The target is a gas vesicle protein from Streptomyces.

Target sequence: MPARDELLIDLIDHTEREGAGPRLTVITHGVVLTGRLTTHRTWAVSVADLLDDDSAPDEHFGEAFRREAAEPLARPPVFLHLHGCRLISGASSSPAAVGEYFRVPLDSVTAWSVR

Starting sequence of the 73-residue minibinder: SRVKKVETIEVEGHTLDVTLYEDGTVTADARSPAGRLPLNFASADNVIKFLRTNEPFSRDEAKVEDFDRKLRS

Every structure here is computed, and every binding outcome is inferred from those models rather than measured.

The first design makes the swap L37Y in the starting binder, which serves as the template until something improves on it. Next to that template, the L37Y variant is predicted to bind the target worse. L37 sits on the binder's fourth strand and only grazes the target's T25, S113 and R115. With tyrosine there, the model cannot place the binder with confidence, so there are no new contacts to read. A rigid ring with a polar tip may fit poorly where a leucine suffices, and we keep L37.

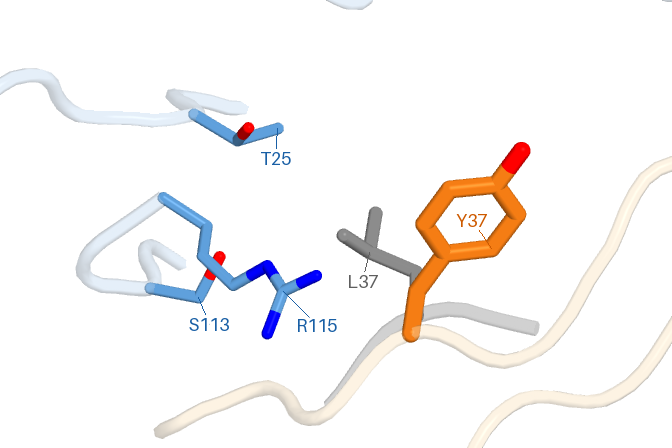
Close-up of L37Y near the target's T25, S113 and R115, with the old side chain in gray, the new one in orange and target residues in blue. Here and below, any dashes link polar atoms that lie close in one sampled model; the description keeps to bonds found in a majority of the models.

As for A34S, the binder ends up with about the same predicted binding as before. A34, in a binder loop, rests against the target's S92, whereas the serine finds no lasting partner. The binder's N46 also loses touch with the target's T110. Neither contact seems to matter much, and the template stays as it is.

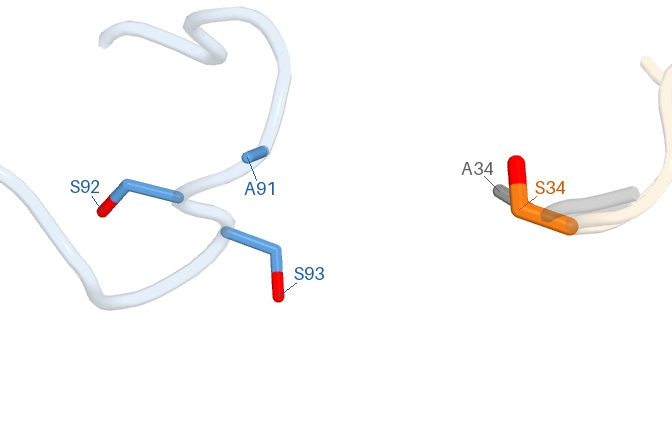
Close-up of A34S with the target's A91, S92 and S93.

Once F41M is made, the binder is expected to grip the target more tightly than the template does. F41, on the fourth strand, lies against T110 and A111 of a target strand, and methionine keeps only the contact with A111. The gain therefore does not come from touching more residues. My guess is that a flexible, unbranched hydrophobic chain settles over the small alanine more comfortably than a rigid ring does. This design becomes the template.

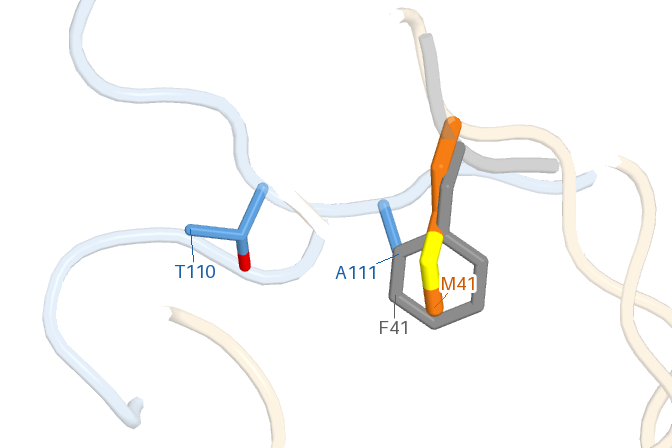
Close-up of F41M with the target's T110 and A111.

The A42W mutant should, by prediction, bind the target far less avidly than the template. A42 is in the loop just past the fourth strand, with its methyl group against D5 in the target's N-terminal loop. Tryptophan leaves the complex without a reliable arrangement. The likely trouble is that a space suited to a methyl cannot take an indole, so alanine stays.

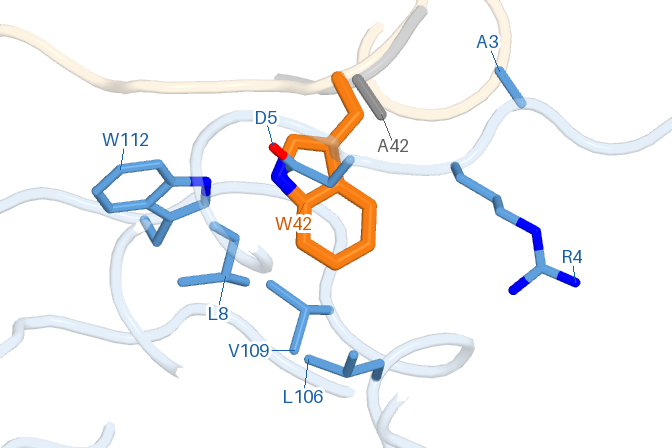
Close-up of A42W, laid onto the earlier design's pose, with the target's A3, R4, D5, L8, L106, V109 and W112.

Introducing P38G into the binder leaves its predicted affinity about where it was. P38, on the fourth strand, makes a backbone hydrogen bond to the target's S113, and glycine makes it too. Since that bond needs only main-chain atoms, it makes sense that the proline ring is dispensable. With nothing gained, we keep the proline.

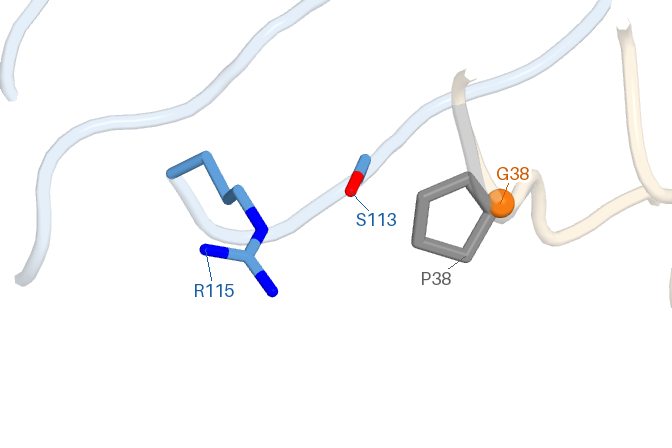
Close-up of P38G with the target's S113 and R115.

L37Y now comes up on the template that carries M41. Compared with that template, the variant is predicted to bind far worse. The leucine here just brushes the target's T25 and S113, and tyrosine again leaves the binder's position uncertain. The methionine evidently does nothing to make the ring acceptable, and L37 remains.

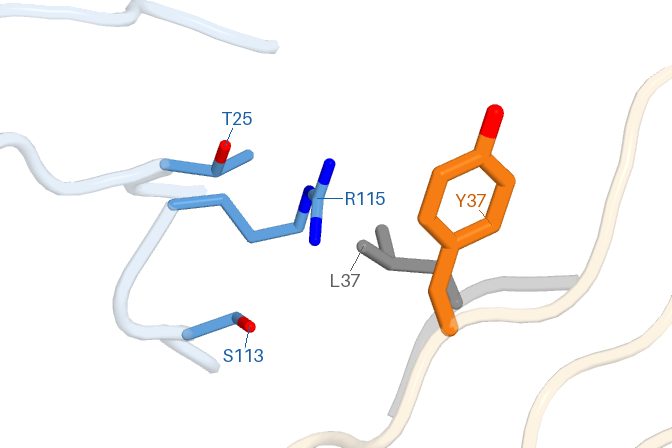
Close-up of L37Y with the target's T25, S113 and R115.

With F50I, the binder ends up binding far worse in the prediction. F50 projects from the binder's first helix onto I27, a hydrophobic residue on a target strand. Isoleucine still reaches I27 and adds T110, while the binder's N46 gains a hydrogen bond to the T110 backbone. On paper that looks like progress, so the contacts do not explain the loss. Perhaps the broad ring covers I27 better or supports the helix against the binder's own sheet. The template keeps F50.

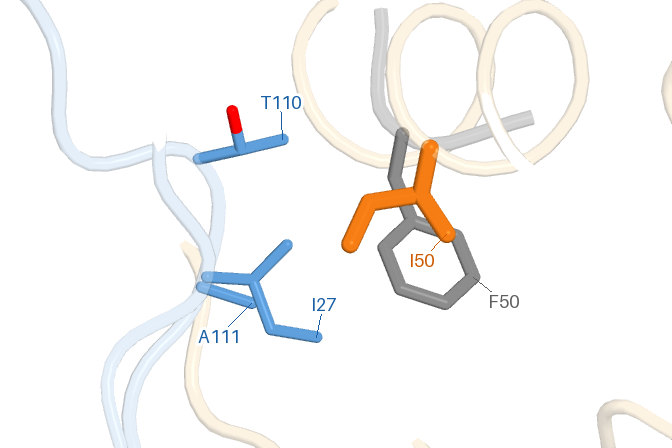
Close-up of F50I with the target's I27, T110 and A111.

Once L37V is made, the modelled grip on the target is far looser than the template's. Leucine's light touch on the target's T25 and S113 gives way to a complex the model cannot settle. Valine is smaller than leucine and generally comfortable in strands, so bulk alone cannot account for both this result and the tyrosine one. I suspect leucine's particular shape matters, possibly for packing within the binder, and it stays.

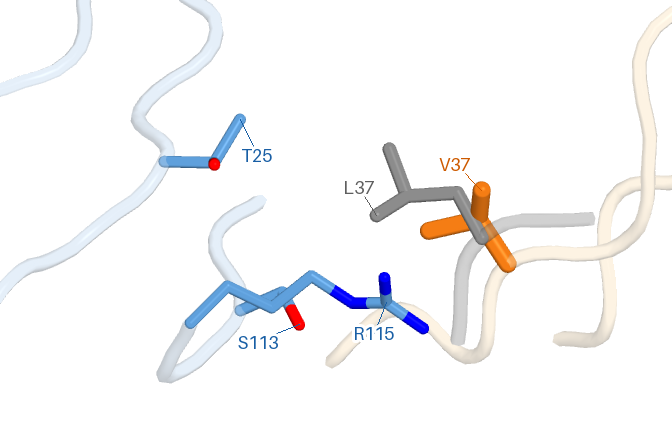
Close-up of L37V with the target's T25, S113 and R115.

The N40H mutant is expected to bind the target more avidly than the template. N40, on the fourth strand, pairs backbone to backbone with the target's W112, makes a further hydrogen bond to that residue's main chain, and lies against it. Histidine gives up the extra bond but keeps the strand pairing and the packing, and it also reaches L7 on a target helix. A flat imidazole plausibly suits this tryptophan and leucine surface better than a small amide does. H40 joins M41 in the template.

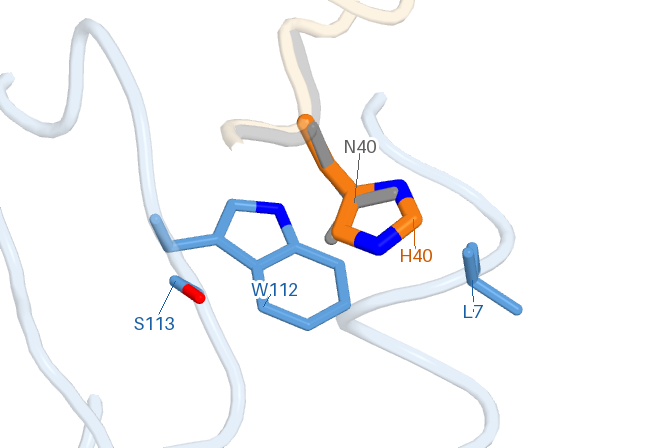
Close-up of N40H with the target's L7, W112 and S113.

Introducing A42R sharply lowers the binder's predicted affinity. Alanine sits against the target's D5, so you might hope for a salt bridge from arginine, but no dependable complex emerges. As with tryptophan, the side chain is probably too large for the site, whatever its charge could offer. We stay with A42.

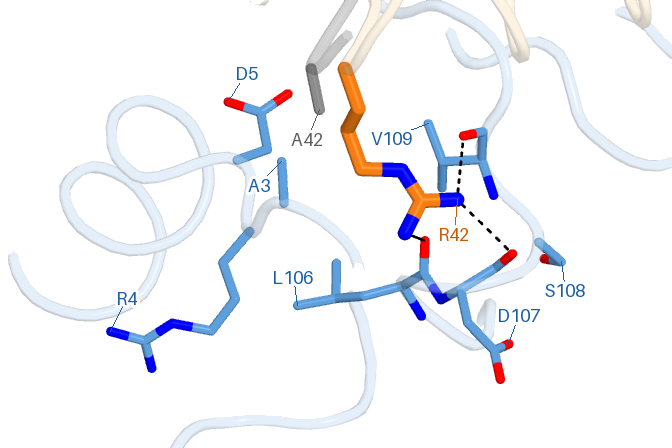
Close-up of A42R with the target's A3, R4, D5, L106, D107, S108 and V109.

Set beside the template, the T53I variant is predicted to bind far worse. T53, on the first helix, makes only glancing contact with G30 in a target loop, and with isoleucine the model loses confidence in where the binder sits. So slight a contact says little about why. The swap removes a hydroxyl and adds bulk near the target's backbone, and either might be responsible. Threonine is retained.

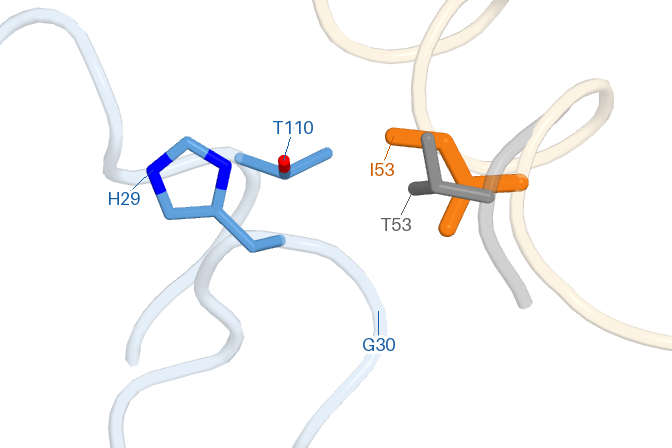
Close-up of T53I with the target's H29, G30 and T110.

As for A42L, predicted binding ends up far worse than before. This time there is a structure to read, and the leucine lies against the target's A3, having lost alanine's contact with D5. That suggests it cannot occupy the spot the methyl does. Aromatic, charged and aliphatic replacements have now all fared badly here, which points to size as the shared problem. A42 stays in the template.

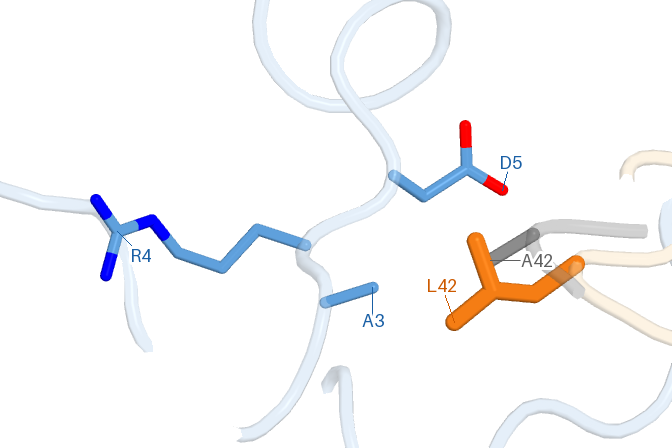
Close-up of A42L with the target's A3, R4 and D5.

Once R36D+N54F is made, the binder is predicted to hold the target more tightly than the template does. R36, on the fourth strand, has no persistent target contact, while aspartate comes just within reach of the target's R115, replacing a like charge with an opposite one. N54, in the loop after the first helix, only skims the target's I27 and G30, whereas phenylalanine lies against both and against V32, a nonpolar patch that could welcome it. Elsewhere, the binder's N46 gains a hydrogen bond to the target's T110 backbone, and its L39 loses contact with I27. Both swaps make chemical sense, but they arrive together and I cannot divide the credit. The template takes both.

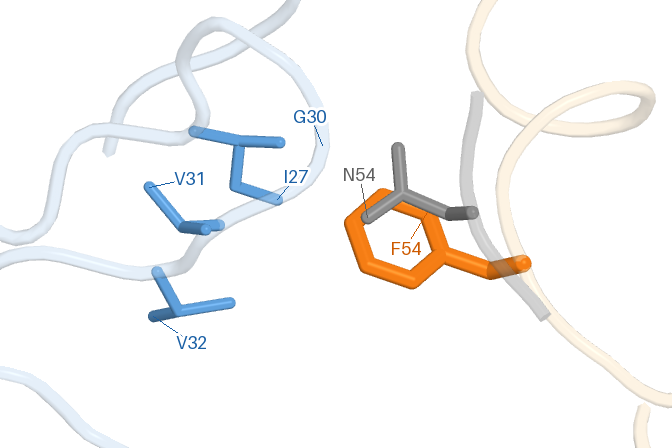
Close-up of N54F with the target's I27, G30, V31 and V32.

The L39F+H40F mutant should bind far less avidly than the template, according to the model. Both positions are on the fourth strand. L39 touches the target's A111, and phenylalanine there spreads across I27, A111, W112 and S113. At position 40, phenylalanine keeps the backbone pairing and packing with the target's W112 and touches L7, which histidine does not do in this template. The wider contact does not explain the drop. The added bulk may strain the paired strands, but neither swap is tested alone, so neither can take the blame. We keep L39 and H40.

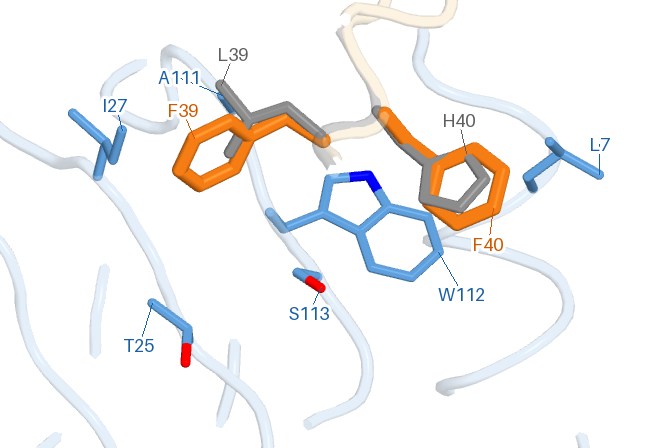
Close-up of L39F+H40F with the target's L7, T25, I27, A111, W112 and S113.

Introducing S43N keeps the computed affinity roughly unchanged. S43, in the binder loop following the fourth strand, grazes the target's A3, and asparagine grazes both P2 and A3. The binder's N46 loses its hydrogen bond to the target's T110 backbone at no evident cost. Position 43 seems to lie on the rim, where either small polar side chain will do, and the template is unchanged.

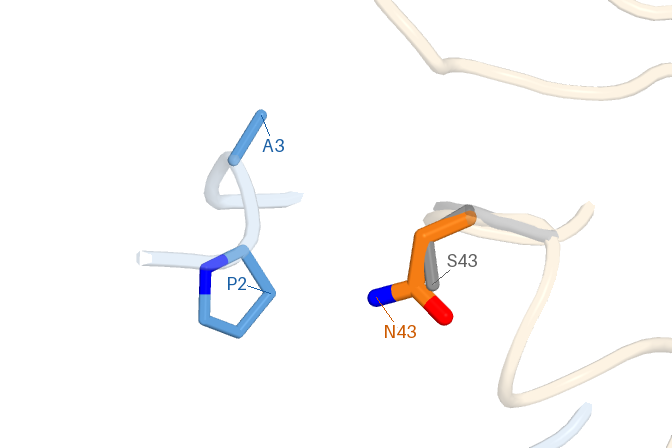
Close-up of S43N with the target's P2 and A3.

Next to the template, the D23N variant is predicted to bind about equally well. Position 23 is in a binder loop away from the interface, and neither aspartate nor asparagine makes steady contact with the target. Removing a charge there has little to act on, and the swap is not carried forward.

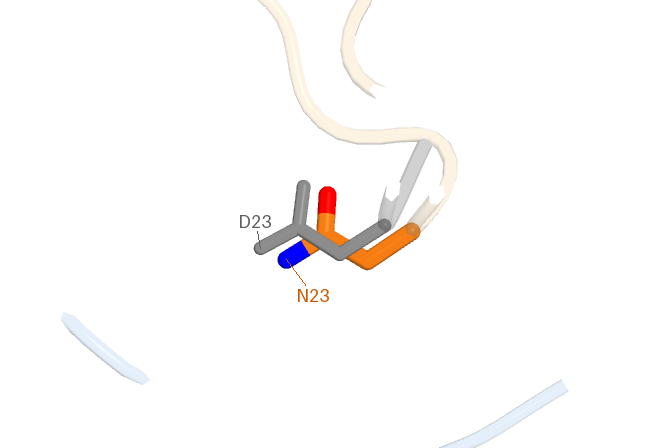
Close-up of D23N, with no target residue near enough to be drawn.

With M41E, the binder ends up with far worse predicted binding. Methionine lies against the target's A111, and glutamate yields no trustworthy placement of the binder. The two are similar in length, but burying a carboxylate against an alanine means stripping its water with no countercharge in return. That fits a site that accepts phenylalanine and prefers methionine, so M41 remains.

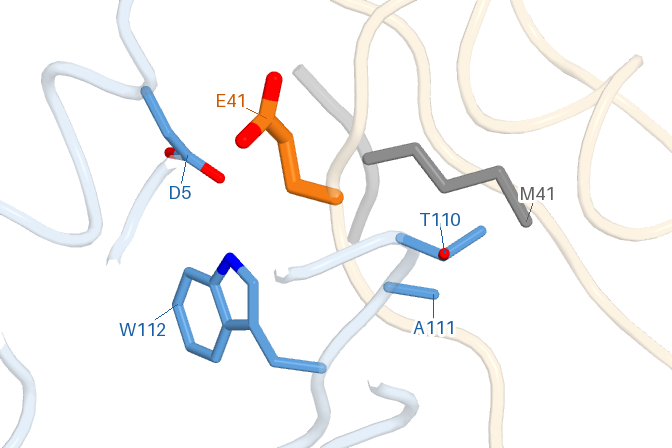
Close-up of M41E, laid onto the earlier design's pose, with the target's D5, T110, A111 and W112.

Once F54V is made, the binder is expected to grip the target more tightly than the template does. F54 covers the target's I27, G30 and V32, while valine keeps only G30, and the hydrogen bond from the binder's N46 to the target's T110 backbone disappears. The contacts alone do not account for the gain. A compact nonpolar side chain may sit more easily against the glycine loop, and the ring's extra reach is apparently unnecessary. V54 goes into the template.

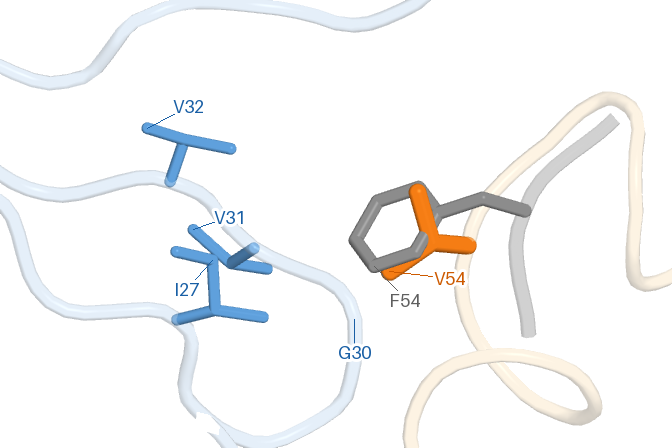
Close-up of F54V with the target's I27, G30, V31 and V32.

That design is the best of the run and differs from the start by R36D+N40H+F41M+N54V. It is predicted to bind far better than the starting binder, and its interface is modelled with confidence.

Final sequence: SRVKKVETIEVEGHTLDVTLYEDGTVTADARSPAGDLPLHMASADNVIKFLRTVEPFSRDEAKVEDFDRKLRS

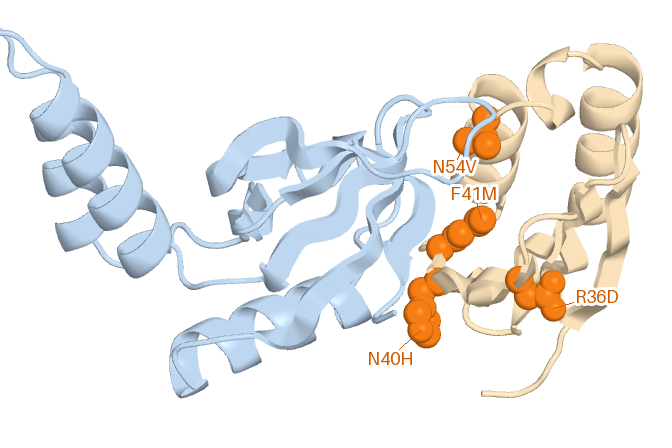
The whole final complex, with the target in pale blue, the binder in pale orange and the side chains that differ from the start as orange spheres.

What the predictions favor against this target is a binder strand laid along the target's T110 to S113, with backbone hydrogen bonds from binder position 38 to S113 and from position 40 to W112. Position 38 takes proline or glycine. Position 40 does better with histidine than asparagine, facing the target's W112 and L7. The target's A111 is covered by the binder's L39 and by position 41, where flexible, hydrophobic methionine does best. From the binder's helix, F50 meets the target's I27, while N46 and K49 rest against T110. Just beyond it, valine is preferred to phenylalanine at position 54, against the target's G30. Aspartate at binder position 36 belongs to the best design, though its own contribution is untested.

The predictions argue against enlarging the binder's A42 beside the target's D5, putting glutamate at position 41, or placing phenylalanines at 39 and 40 together. They also favor keeping the binder's F50, and its L37 and T53 despite how lightly those two touch the target. The swaps tried at binder positions 23, 34 and 43 make little difference. Throughout, touching more target residues is a poor guide to predicted binding, and side chains that fit the available space appear to count for more.